Designing a minibinder against a BlaI/MecI/CopY family transcriptional regulator

Target, a BlaI/MecI/CopY family transcriptional regulator from Clostridia bacterium: MNGPNFSDGEWKLMNLLWDENPLTIANMVHALRNDTGWGKATINIMLNRLAEKGAVRIEFDGRAKFFYPIIQRNDAVKQEAKSTLARINTGSLGLLISTMTKESALSDDEINELINILKKGGEDK

Starting binder: PTVKEKIGMVDVMIGVLEDMKEELTAKLPPTSPEYIREMKTNNDMLAVLERKRKKLLAELAAMQ

All structures and outcomes here are computed predictions, and no affinity has been measured.

1. R37T+D44L+R51L is predicted to bind worse than the starting design. All three positions lie in the binder's second helix, where R37 rests against target D124, D44 lies along target I117, and R51 forms a salt bridge with target E113. The variant cannot be placed reliably on the target, so its new contacts are unknown. Removing two arginines that face acidic residues is a plausible cause.

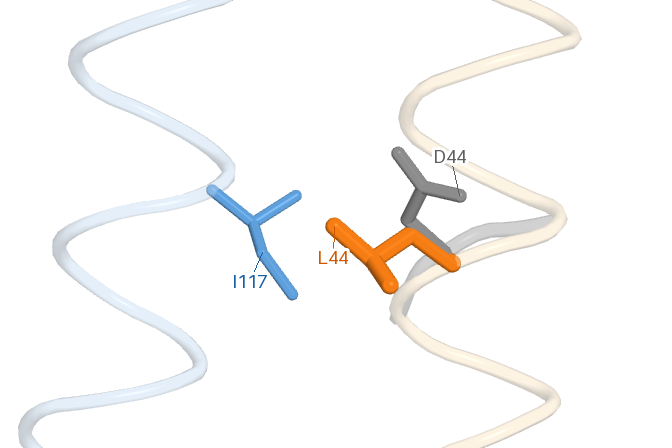
D44L near target I117, with the variant overlaid on the earlier pose, the old side chain in gray, the new one in orange and the target in blue. In every panel, a dashed line is a polar contact in that particular model; the text follows the consensus of the predictions, so the two can differ.

2. G15A+D19F+E38R is expected to help, and becomes the best design so far. In the first helix, F19 settles against target K78, A81 and K82, where the aspartate made no lasting contact. An aromatic ring suits this patch of alanine and lysine hydrocarbon. A15 now grazes target V77 and A81, and R38 grazes target E123. The pose also shifts: binder K4 and E5 form salt bridges with target D19 and K12, respectively, and binder V16 meets target T84. The gain may owe as much to this repositioning as to any one side chain.

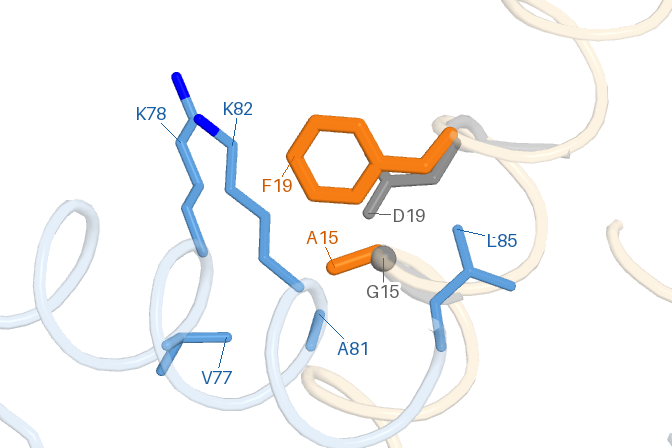
D19F and G15A beside target V77, K78, A81, K82 and L85, with the old binder overlaid on the new pose.

3. With P1N+M13R+V48F, predicted binding is essentially unchanged, and the substitutions are not kept. N1 hydrogen bonds to the backbone of target E103. R13 retains the methionine's contacts with target L96 and M100 and loses I97, while its charged tip bonds to target T99 and E103. F48 extends the valine's reach from target E113 and L114 to L106 and E110. Neighboring contacts are both gained and lost, and the added interactions bring no net benefit.

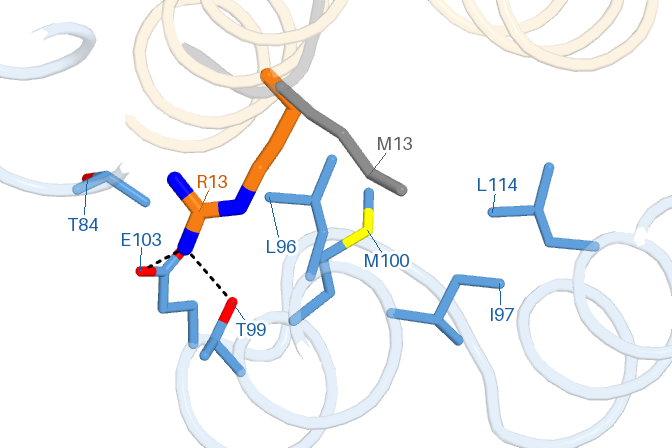
M13R among target residues including L96, I97, T99, M100 and E103.

4. K6F+V16A+T41F is expected to be a much weaker binder and is set aside. In the best design so far, K6 touches target A105, V16 sits against target A81, T84 and L96, and T41 skims target I117, L118, G121 and E123. No dependable model of the new complex emerges. Alanine may leave a gap at position 16 and phenylalanine may crowd position 41, but neither effect is tested alone.

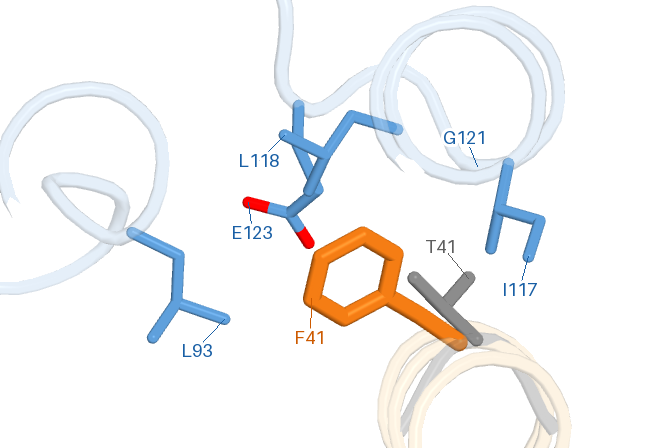
T41F near target L93, I117, L118, G121 and E123, with the variant overlaid on the earlier pose.

5. R37M+R38Q sharply reduces predicted binding and is dropped. Binder R37 hydrogen bonds to the backbone of target G121 and pairs with target E123, which binder R38 also brushes. Without them, the binder's position becomes uncertain. Methionine cannot donate that hydrogen bond and neither replacement is charged, which suggests that the target's acidic tail favors basic partners.

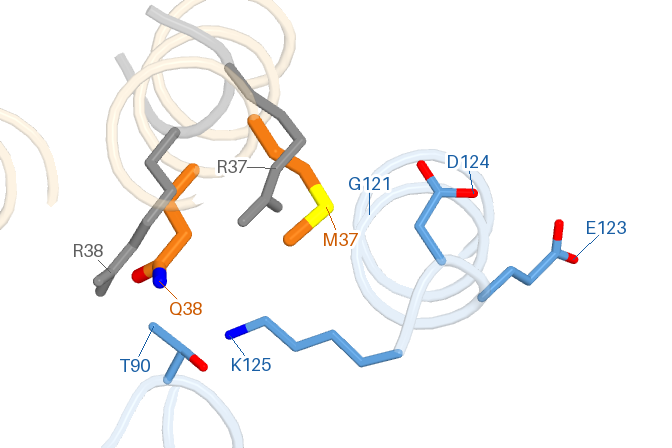
R37M and R38Q with target T90, G121, E123, D124 and K125.

6. M9R+T31S+N42R is predicted to bind better and is carried forward. Where binder M9 simply leaned on target E103 and A105, R9 forms salt bridges with target D8 and E103. Positions 31, in a loop, and 42, in the second helix, have no persistent target contact before or after. Binder V12 and L49 also pick up target V77 and L106, respectively, while binder L17 loses target L93. A positive charge between two carboxylates is the likeliest source of the gain, though it is not isolated.

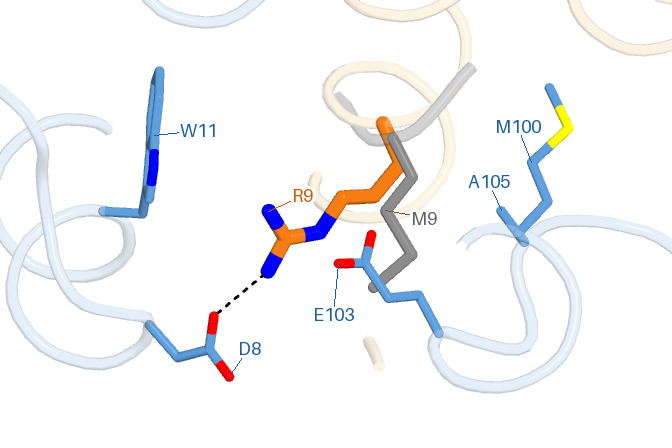
M9R with target D8, W11, M100, E103 and A105.

7. K4Q+F19H+V48I is expected to hurt considerably, so the best design so far stands. Q4 gives up the lysine's salt bridge with target D19. The smaller, more polar H19 leaves target K78, A81 and K82 and touches only L85, and binder V16 loses target T84. I48 adds target I117 to the valine's contacts, but that does not appear to make up for the losses along the first helix.

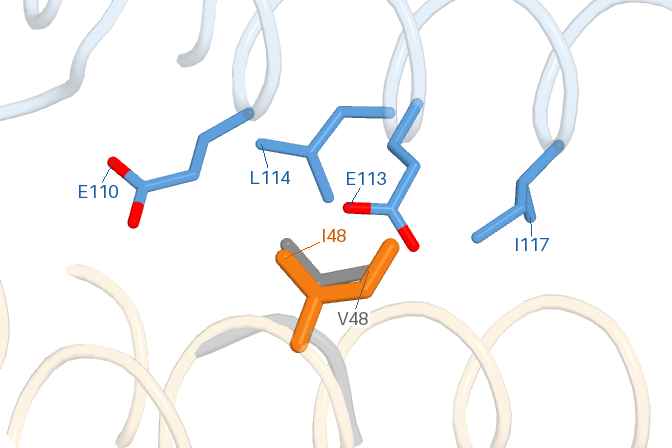
V48I beside target E110, E113, L114 and I117.

8. K6R+F19L+V48T gives reduced predicted binding and is not adopted. R6 touches target A105 just as lysine did. L19 keeps target A81 and K82 but trades K78 for L85. T48 stays against target E113 and L114 and adds a hydrogen bond to E113. These modest changes do not clearly explain the result, although leucine may cover its patch less well than a flat ring, and a hydroxyl may be a poor neighbor for target L114.

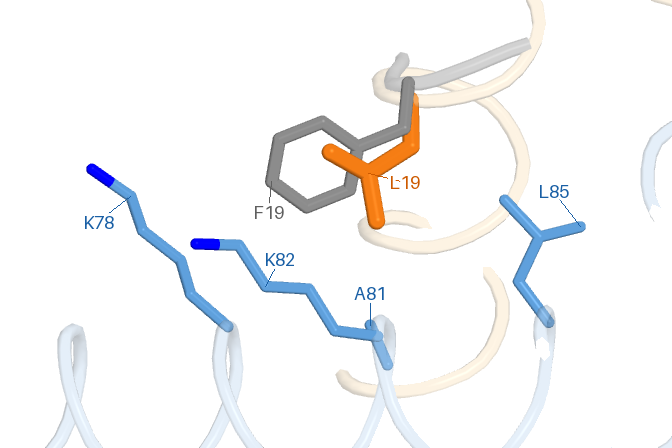
F19L beside target K78, A81, K82 and L85.

9. M13F+V16S+R51F is expected to be a weaker binder and is discarded. Position 13 moves from target M100 to T84. S16 remains near target A81 and T84 and adds L85, but puts a polar group on a largely nonpolar surface. F51 loses the salt bridge with target E113 and finds no replacement. This echoes variants 1 and 4, in which R51 and V16, respectively, are replaced alongside other residues.

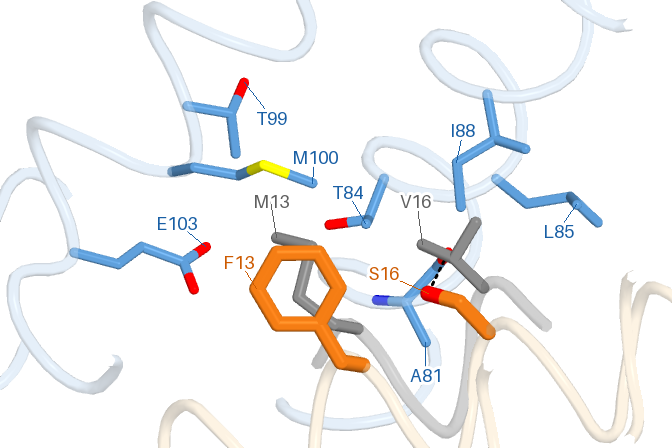
V16S and M13F with target residues including A81, T84, L85 and M100.

10. P1M+T41V+K55R is predicted to bind much better and takes over as the best design so far. At the binder's N-terminus, M1 makes fuller contact with target S104 than proline did. V41 sits against target G121, where threonine only skimmed the surface; exchanging a hydroxyl for a methyl at about the same size plausibly suits this spot near target I117 and L118. R55 loses the lysine's faint contact with target E110. Elsewhere, binder D11 meets target V77, binder L17 meets target L96, and binder E23 hydrogen bonds to target T90. The large gain cannot be assigned to one substitution.

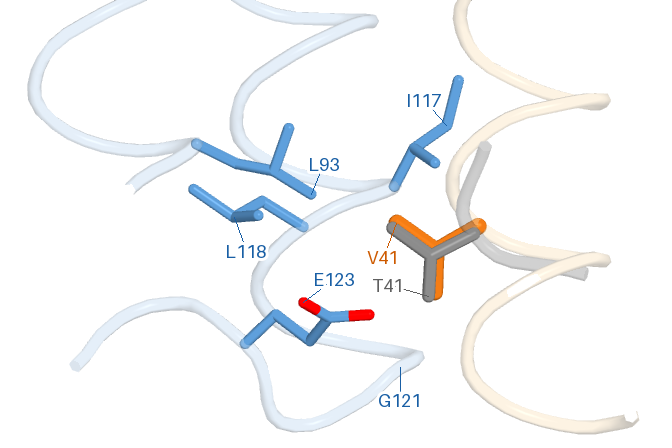
T41V with target L93, I117, L118, G121 and E123.

11. For R37E+V48L+L49I, predicted binding is greatly reduced, and none of the three is retained. E37 still touches target G121 but loses the hydrogen bond to its backbone, and brings a negative charge toward the acidic tail. L48 adds target E110 and I117 to the valine's contacts, while I49 switches from target L106 to M100. Binder M13 also loses target L106. As in variant 7, broader contact at position 48 does not rescue the design.

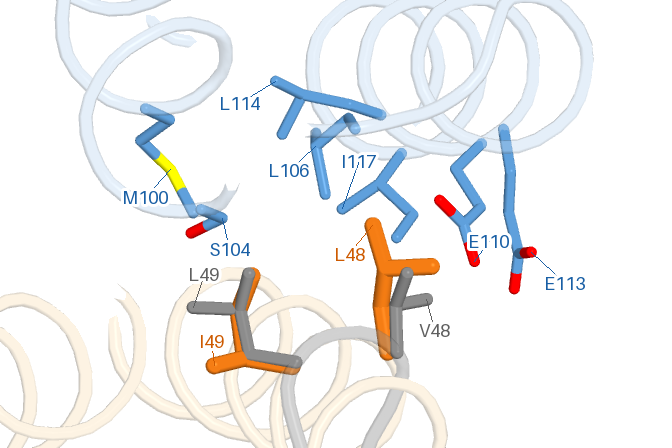
V48L and L49I among target residues including M100, L106, E110, E113, L114 and I117.

12. R9F+R38Q+R42A is expected to hurt badly and goes no further. In the best design so far, R9 pairs with target D8 and touches A105, R38 rests on target E123, and R42 now forms a salt bridge with that same glutamate. The variant has no trustworthy bound arrangement. Stripping positive charge from two acidic sites at once is a likely explanation.

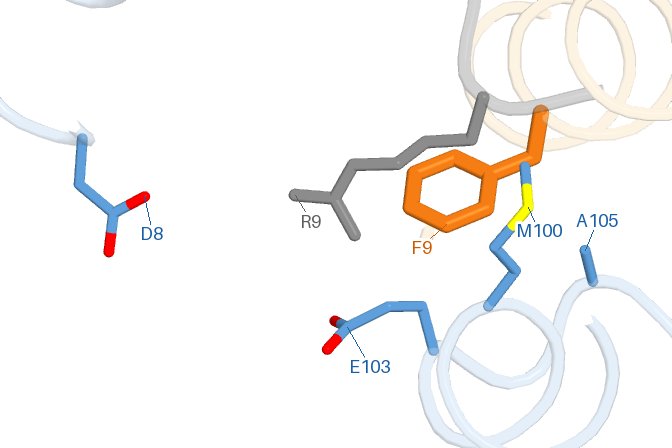
R9F with target D8, M100, E103 and A105.

13. R9M+V41T+L46I is predicted to bind worse and is left behind. It undoes substitutions from variants 6 and 10. M9 lies against target E103 and A105 without the salt bridge to D8, and T41 returns to glancing contacts around target G121. Position 46 stays away from the target with either residue. The result supports arginine at 9, valine at 41, or both.

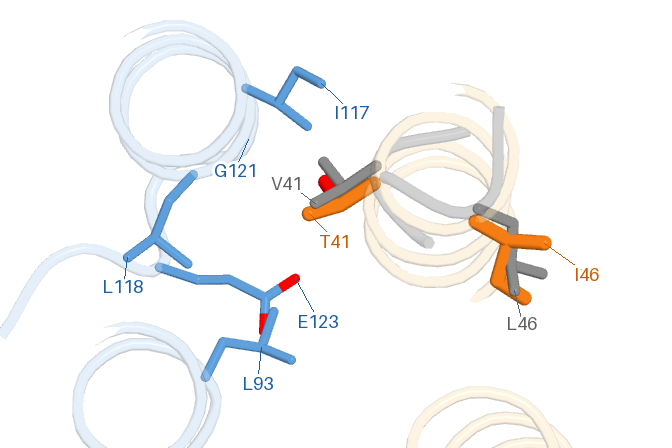
V41T and L46I, shown with target L93, I117, L118, G121 and E123.

14. R9V+V12L is expected to be a far weaker binder, leaving the best design so far in place. V9 touches target E103 and A105 but cannot pair with D8. L12 keeps target E80 and A81 yet loses V77, as does neighboring binder D11. The lost charge fits the earlier results at position 9, though the longer side chain at 12 may contribute.

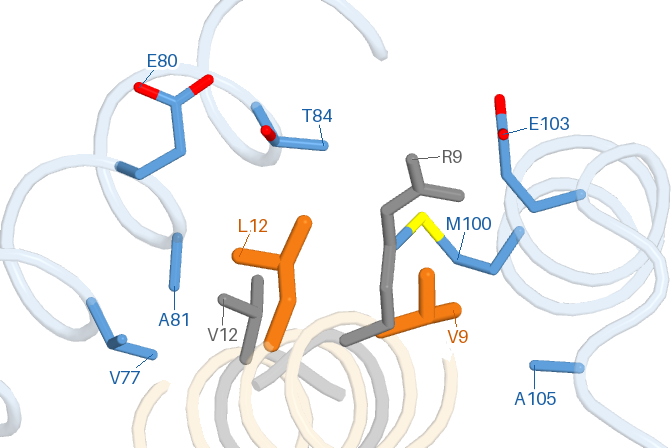
V12L and R9V with target residues including V77, E80, A81, E103 and A105.

15. E5D+R9K improves predicted binding, and both substitutions are kept. Each preserves a charge on a shorter side chain. D5 retains the salt bridge with target K12, though with less side-chain contact, and remains near the like charge of target D35. K9 holds on to target D8 and A105 and adds E103. Binder M1 and K6 gain target A105 and binder M13 gains target E103, while binder D11 and V12 lose target V77. The shorter residues may let this end of the helix settle closer to the target loop around A105.

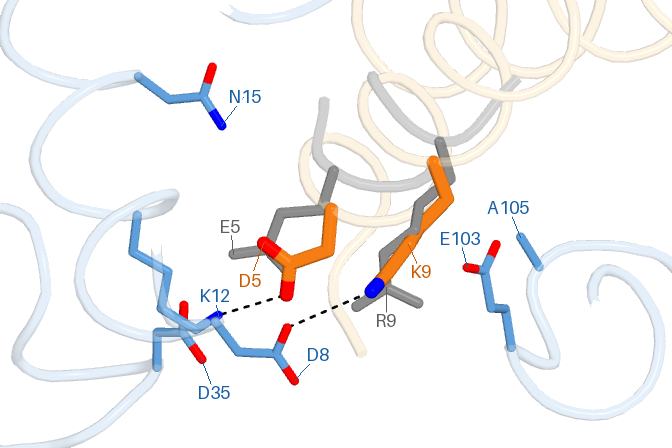
R9K and E5D with target D8, K12, N15, D35, E103 and A105.

16. K9E+M20A+R37L is predicted to bind much worse and is not taken up. E9 reverses the charge near target D8 and E103 and keeps only A105. A20 loses the methionine's contacts with target L85, G91, L93 and L96, and binder M45 loses target L93 too. L37 merely grazes target G121, without the hydrogen bond. Any of these losses could matter.

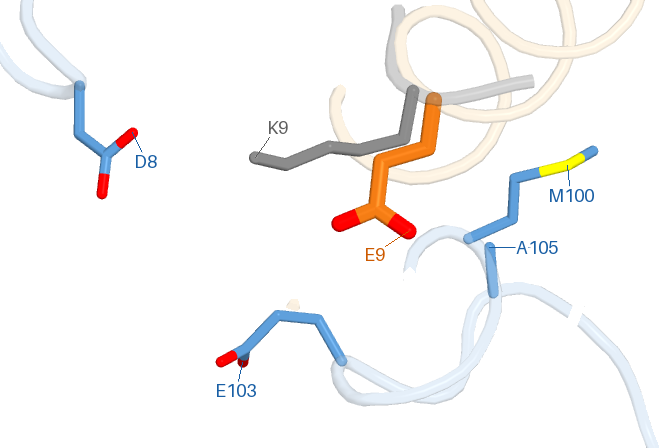
K9E with target D8, M100, E103 and A105.

The best design overall is variant 15, which is predicted to bind much better than the start and has a confidently modelled interface. It carries P1M+E5D+M9K+G15A+D19F+T31S+E38R+T41V+N42R+K55R.

Final binder: MTVKDKIGKVDVMIAVLEFMKEELTAKLPPSSPEYIRRMKVRNDMLAVLERKRKRLLAELAAMQ

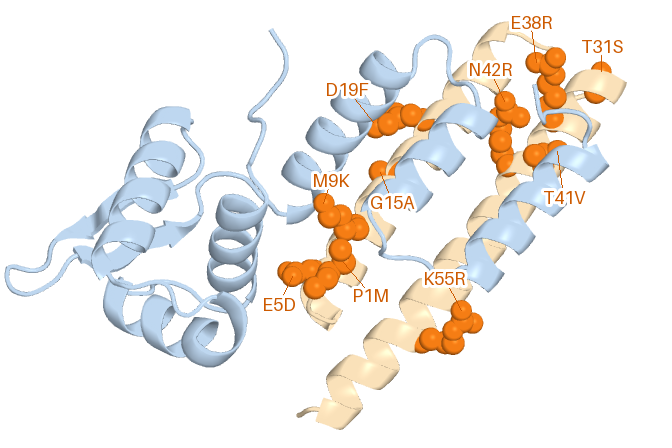
The whole final complex, with the target in pale blue, the binder in pale orange and side chains that differ from the start as orange spheres.

The predictions favor two helices with a nonpolar center and matched charges around it. On the binder's first helix, V12, V16, F19 and M20 cover the target from K78 to L96, with an aromatic ring favored at 19 and a long nonpolar side chain at 20. Binder M13 meets target M100 and L106, although a variant with arginine there is tolerated. On the second helix, V41, M45, V48 and L49 cover target L93, I97, L106, L114, I117, L118 and G121. Valine is the favored residue at 41, and no variant that replaces V48 is predicted to bind better.

Among the charges, the most consistent preference is for lysine or arginine at binder position 9, facing target D8 and E103. The modelled interface also uses binder K4 against target D19, an acidic residue at binder position 5 against target K12, and binder R37, R38 and R42 along the target's tail at G121 and E123. Binder R51 pairs with target E113, and binder K52 and R55 with target E110.

The predictions argue against neutralizing or reversing the charge at binder positions 9, 37, 38 and 51, shrinking 16 or 20, and placing a bulky ring at 41. Every variant changes several residues together, so these preferences are inferences, firmest where they recur, as at positions 9 and 37.